# Substitutions in a helical minibinder against a Brevundimonas lipocalin

A tryptophan on one of the target's strands is the most distinctive residue of this site, which otherwise consists largely of loops. The target is a lipocalin family protein from Brevundimonas, and the sequence may cover only one domain of it. The binder has 69 residues and meets it with two helices. All structures and changes in binding described here come from computation, and none has been checked by experiment.

Target sequence: MSSMKLIAAAAALTVFAGTALADAPAPARSVTLSDFDGRWYEIARTPNRNQPSCTRLQIDIAAGSNGAYGITSTCNRTSGTPQVSRSTATSLNGANNRLRFRATSGAAGFVGAAQEFWVLDRADDYSWAILGTPGGNYFWLWTRSANPANRAALMARVRALGYTTSNAVQTGG

Starting binder: KIEFESEEERQEFKDILDEKAQKVNKQINELVFLKYKYPSNKKLVAELQKKIKKLKERYAELQALLDQA

Co-folded model of the target and the binder:
Amino acid sequence: MSSMKLIAAAAALTVFAGTALADAPAPARSVTLSDFDGRWYEIARTPNRNQPSCTRLQIDIAAGSNGAYGITSTCNRTSGTPQVSRSTATSLNGANNRLRFRATSGAAGFVGAAQEFWVLDRADDYSWAILGTPGGNYFWLWTRSANPANRAALMARVRALGYTTSNAVQTGG
Amino acid sequence: KIEFESEEERQEFKDILDEKAQKVNKQINELVFLKYKYPSNKKLVAELQKKIKKLKERYAELQALLDQA
């Protein structure tokens, strides 16, 4: 396109820029703290500057006595020592599906991308969970298996919530 | 497509815009939180919605520039 057609493309961007993105969908399900405990793996996410690529990203969650979670994230890499970051999360509502995270040691990891995360949806048996930021720009897909057989179906659930996944970071194995 | 003198220059530009986009995203999240915290204050909710819309438009502009880099 000539300079005028590039301006027309900018005008088309202006038209699209006038359309506001939706907030994250309201969380669908309450969370029982003891059922959210244990080991998770992040198998997909929206790209963000605070999370480097990992060959495996393990998230270990331990519920505390006062409704706080202790979280340890372990980023395994092709070479070198795994990067470990620690954080806490506290529930912001009675349904426990709106959480405030606070980094406590190591690299910020996913917590550096946002301070409030919503558990947008989860399996009945807590075999998977989809998290997002309140404004709707970021998602994380967590599963109990590092390489779940139902990855394609879970990515479809993420898209059904309104997220684009074409540029998602996917981690397997 | 935006042209750069080097891949290093391209990456620096992307890093700067990424940082700006994340700051805007944090502002959006904070305002959405306030909207859910004070839902019966209709005047405040309306003002928050206007500010959220403007910030989301700026976020989209930053993402479009990133896509062209």

Each candidate is made from the baseline, the best design up to that point, and is compared with it.

## Contacts around the target's Arg49, Asp23 and Tyr138

The first candidate has asparagine in place of the binder's Asp18, a helix 1 residue that only grazes the target's Arg49. It is predicted to bind worse and is not kept. No reliable pose emerges. The substitution removes a negative charge near an arginine, but so faint a contact does little to explain the result.

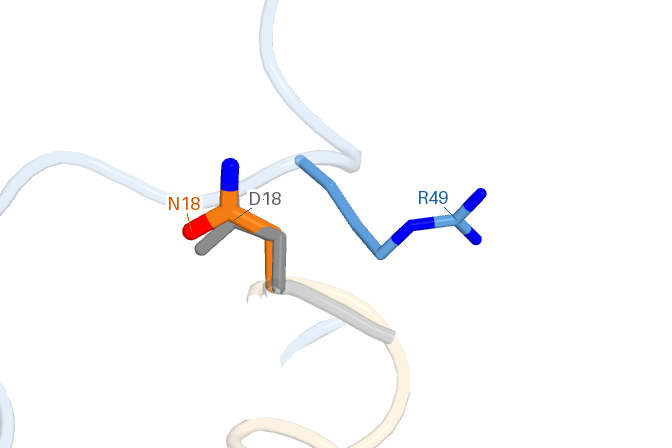
Asparagine in place of Asp18 near the target's Arg49, overlaid on the baseline pose, with the old side chain gray, the new one orange and target residues blue. The close-ups each come from a single predicted structure, whose polar contacts are dashed; only those that persist from model to model count as bonds in the text.

In helix 2, valine goes in place of Ile52, which lightly touches the target's Asp23. Predicted binding is essentially unchanged, and the baseline stays. Valine makes the same light contact, so the extra carbon of isoleucine seems to contribute little.

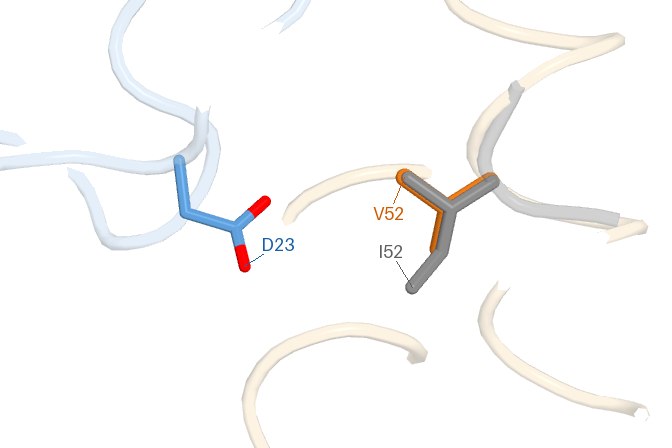
Valine in place of Ile52, beside the target's Asp23.

The next candidate combines serine in place of Lys35 with lysine in place of Tyr59. Lys35, in helix 1, forms a salt bridge with the target's Asp23, while Tyr59, in helix 2, rests against the target's Asn137 and hydrogen-bonds to its Tyr138. This pair is predicted to bind much worse and is dropped. The complex cannot be modelled with confidence. Serine cannot supply the charge, nor lysine the flat ring, so either loss could be responsible.

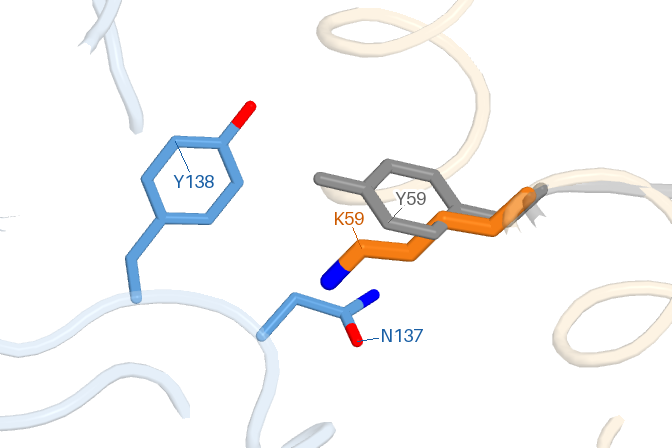
Lysine in place of Tyr59, overlaid on the baseline pose with the target's Asn137 and Tyr138.

Isoleucine in place of Asp18 alters the binder's slight contact with the target's Arg49 again. The candidate is predicted to bind much worse, leaving the starting design as the baseline. Its placement is uncertain. A branched hydrocarbon offers no hydrogen bond to an arginine, which may make it a poor neighbor here.

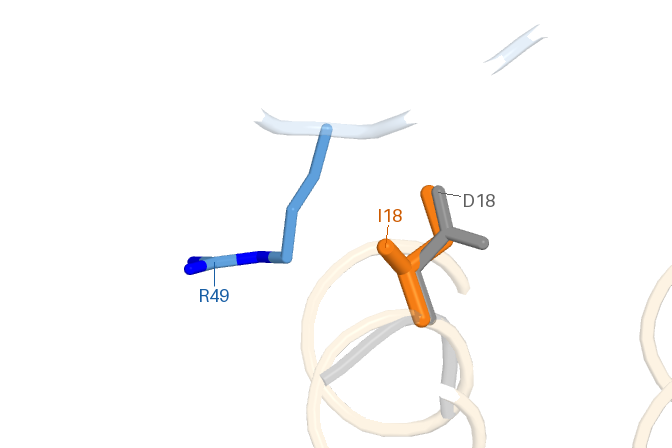
Isoleucine in place of Asp18, overlaid on the baseline pose near the target's Arg49.

## Helix 1 at the target's Pro134 loop

Alanine goes in place of the binder's Phe33, whose ring makes only marginal contact with the target's Leu92 and Glu116. The result is predicted to bind much better and becomes the baseline. The binder shifts, with Ala33 lying lightly against the target's Arg98, Glu116 and Pro134, and the binder's Val32 gaining packing against the target's Gly135. Because alanine itself touches so little, the likely explanation is that the bulky ring had kept the helix from settling against this loop.

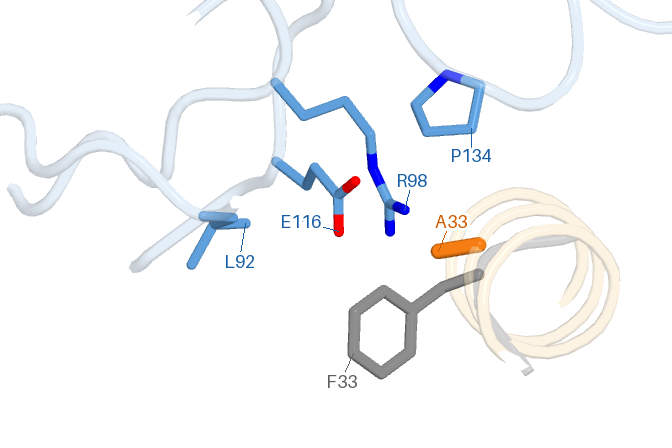
Alanine in place of Phe33, with the target's Leu92, Arg98, Glu116 and Pro134.

The neighboring Val32 now sits against the target's Asp23, Pro134 and Gly135. With glycine in its place, the binder is predicted to bind much worse, so valine stays. There is no dependable pose to inspect. Glycine removes the side chain that fits against these loops and also tends to destabilize helices, and both effects may contribute.

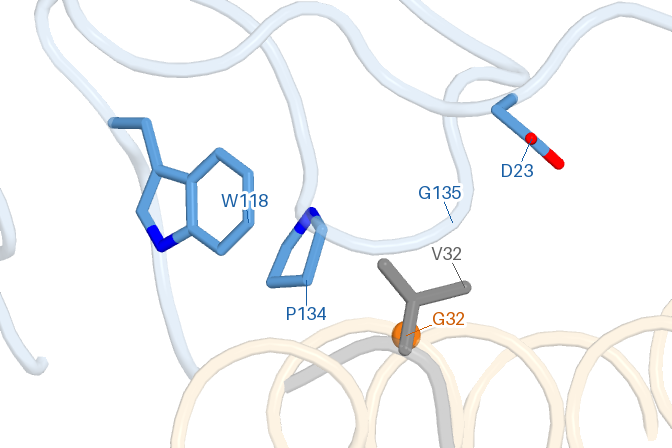
Glycine in place of Val32, with the target's Asp23, Trp118, Pro134 and Gly135.

## Both helices near the target's Arg49

A further candidate has leucine in place of Lys14 and asparagine in place of Asp18, both in helix 1. Lys14 has no consistent contact with the target, whereas Asp18, in the current baseline, leans on the target's Arg49 and forms a salt bridge with it. The combination is predicted to bind better, and both substitutions are carried forward.

Asn18 still lies against Arg49 and hydrogen-bonds to the target's Asn50. Leu14 brushes Arg49, and the binder's Leu66 now packs against it too. The new hydrogen bond, the added packing and the removal of a positive charge near the arginine could all help. Asparagine alone was unfavorable in the starting design, so its effect may depend on Leu14 or on the pose adopted with Ala33. Neither substitution can be credited separately.

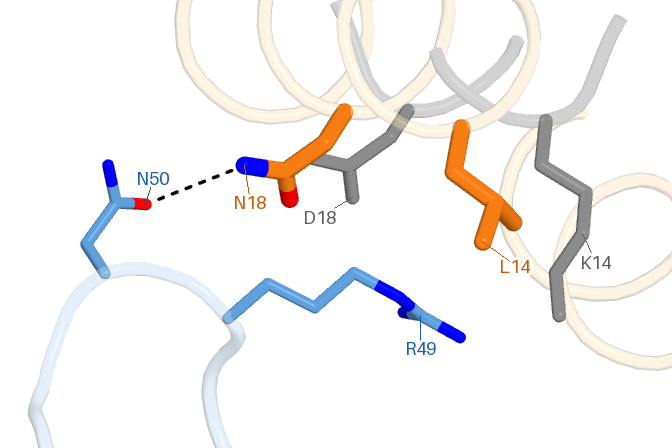
Leucine in place of Lys14 and asparagine in place of Asp18, with the target's Arg49 and Asn50.

Serine is then tried in place of Ala64, a helix 2 residue with no lasting target contact. The candidate is predicted to bind about as well as the baseline, which is retained. Serine likewise makes no regular contact, as expected for a small change outside the interface.

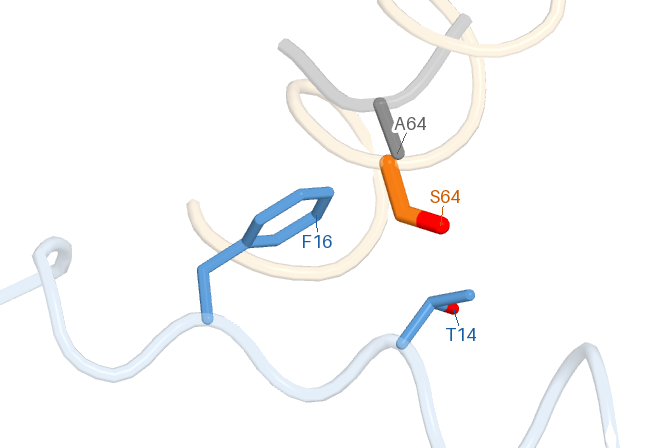
Serine in place of Ala64, shown with the target's Thr14 and Phe16.

One position earlier, histidine goes in place of Gln63, which just reaches the target's Arg49 and Tyr138. This candidate is predicted to bind worse and is set aside. His63 has no stable contact, and the binder moves. Asn18 loses its hydrogen bond to the target's Asn50, Tyr59 its packing against Tyr138, and Leu66 its packing against Arg49. The cost probably comes through this displacement, suggesting that a residue with little contact of its own can affect how its neighbors sit.

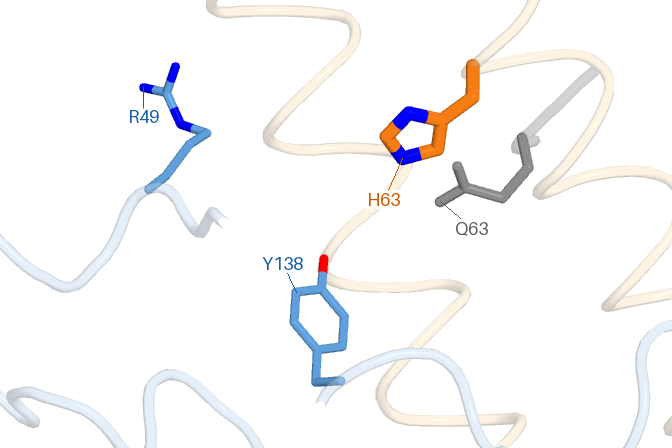
Histidine in place of Gln63, with the target's Arg49 and Tyr138.

Glutamate in place of Asn18 changes the binder residue that rests on the target's Arg49 and hydrogen-bonds to its Asn50. The design is predicted to bind worse, and asparagine remains. Glu18 still lies against Arg49, but no salt bridge appears and the bond to Asn50 is gone. The binder's Tyr59 and Leu66 also lose their packing against Tyr138 and Arg49, respectively. In this setting, a short side chain that reaches Asn50 appears more useful than a charge opposite to the arginine's.

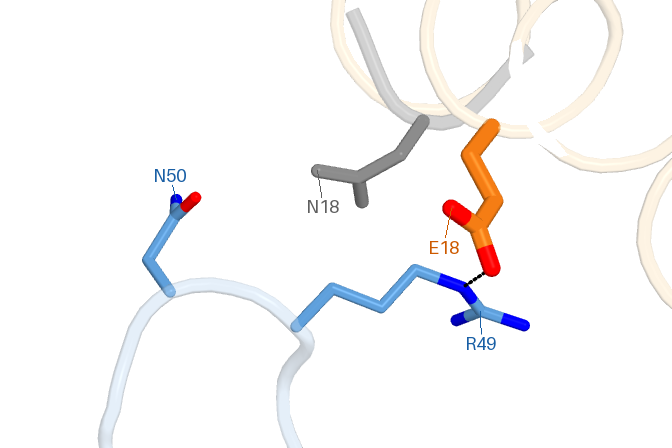
Glutamate in place of Asn18, with the target's Arg49 and Asn50.

## The helix 1 face from Trp118 to Arg49 of the target

Another candidate puts tryptophan in place of both Val32 and Tyr36. Val32 contacts the target's Asp23, Pro134 and Gly135, and Tyr36 lies against its Arg98 and Trp118. The double substitution is predicted to bind much worse and is discarded. No trustworthy pose is obtained. Two large rings a helical turn apart may crowd the interface, although the share of each is unknown.

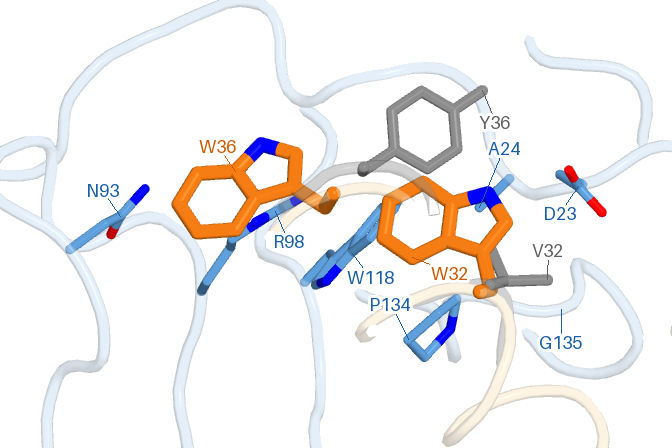
Tryptophan in place of Val32 and Tyr36, overlaid on the baseline pose near the target's Asp23, Arg98, Trp118, Pro134 and Gly135.

Leucine in place of Asn29 is paired with serine in place of Ala33. Asn29 sits on the target's Pro134 and hydrogen-bonds to the backbone of Gly135, while Ala33 only skims Glu116 and Pro134. Together they yield a design that is predicted to bind much worse, so neither is kept. The binding position is unresolved. Leucine's side chain cannot make the backbone hydrogen bond, a plausible cause, but serine's added hydroxyl may also matter.

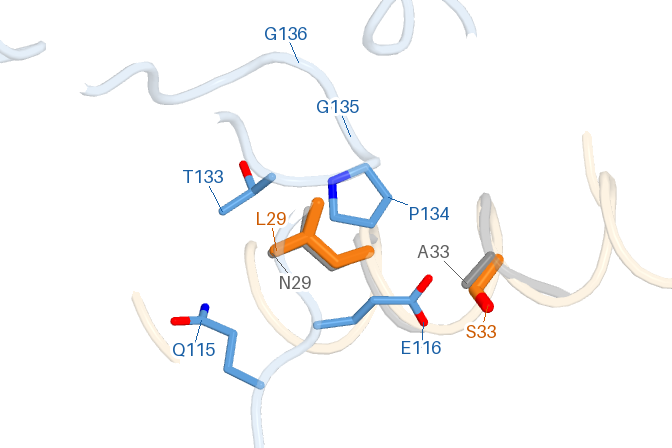
Leucine in place of Asn29 and serine in place of Ala33, overlaid on the baseline pose near the target's Glu116, Pro134 and Gly135.

Glutamine in place of Asn29 comes with valine in place of Gln63. The old residues contact the target's Pro134 and Gly135 and, faintly, its Arg49 and Tyr138, respectively. The candidate is predicted to bind much worse, and the baseline stands. Again the pose is unreliable. Glutamine keeps the amide but may be too long for the bond to Gly135. Since position 63 is also sensitive to substitution, the loss cannot be assigned to either site.

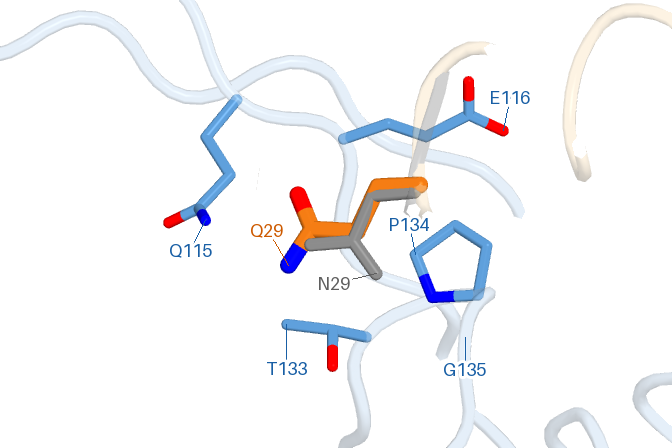
Glutamine in place of Asn29, overlaid on the baseline pose near the target's Pro134 and Gly135.

Valine goes in place of Asn18, the binder's contact with the target's Arg49 and Asn50. It is predicted to bind much worse and is not adopted. Val18 keeps the packing against Arg49 but cannot hydrogen-bond to Asn50. Taken with the isoleucine result, this suggests that branched, nonpolar side chains suit the position poorly.

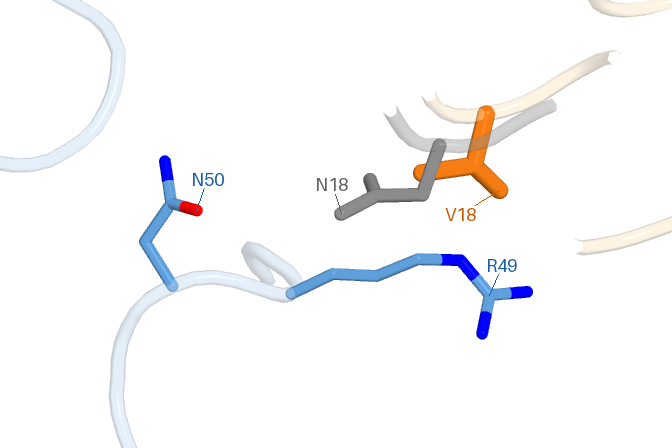
Valine in place of Asn18, with the target's Arg49 and Asn50.

Leucine in place of Tyr36 is combined with lysine in place of Leu66. Tyr36 packs against the target's Arg98 and Trp118, and Leu66, in helix 2, against its Arg49. This candidate is predicted to bind much worse and is also dropped. It has no well-defined pose. Leucine gives up an aromatic surface suited to arginine and tryptophan, while lysine brings a positive charge near Arg49, and either could account for the loss.

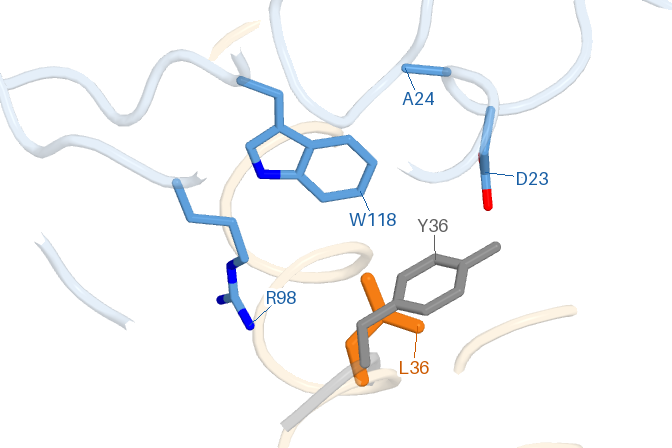
Leucine in place of Tyr36, with the target's Asp23, Ala24, Arg98 and Trp118.

## The complete interface

The best design carries leucine in place of Lys14, asparagine in place of Asp18 and alanine in place of Phe33. It is predicted to bind much better than the starting design, and its interface is modelled with confidence.

Final binder: KIEFESEEERQEFLDILNEKAQKVNKQINELVALKYKYPSNKKLVAELQKKIKKLKERYAELQALLDQA

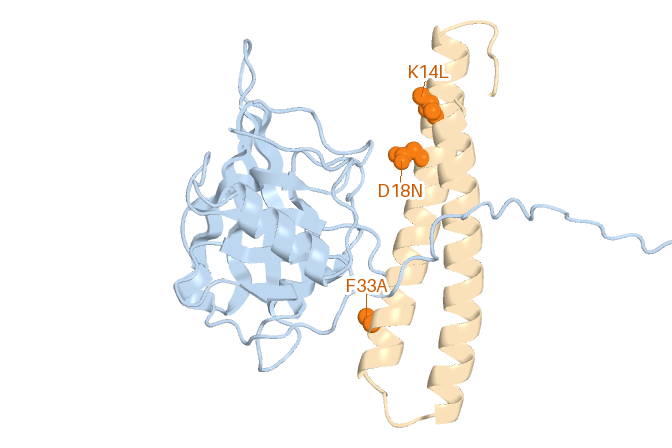
The final complex, with the target pale blue, the binder pale orange and the side chains that differ from the start as orange spheres.

At the target's Pro134 loop, the predictions favor compact binder residues: alanine at 33 to leave room, valine at 32 to pack, and asparagine at 29 to hydrogen-bond to the Gly135 backbone. Around the target's Arg49, they favor Asn18, which also reaches Asn50, accompanied by Leu14 and Leu66, with Gln63 retained.

The rest of the modelled interface rests on the binder's aromatic Tyr36 against the target's Arg98 and Trp118, and on Tyr59 against Asn137 and Tyr138. The binder's Lys35 and Lys56 supply positive charges for the target's Asp23, and Lys56 also bonds to the backbone of Leu21, Ala22 and Gly135. The binder's amides Gln22 and Asn25 hydrogen-bond to Tyr138 and Asn137, respectively. Support for these choices is less direct, since positions 22, 25 and 56 are untested and 29, 35, 36, 59 and 66 change only in pairs.

Binder positions 52 and 64 tolerate the conservative substitutions tried. The predictions disfavor phenylalanine at 33, glycine at 32, tryptophans at 32 and 36 together, histidine at 63, and glutamate or a branched hydrophobic residue at 18.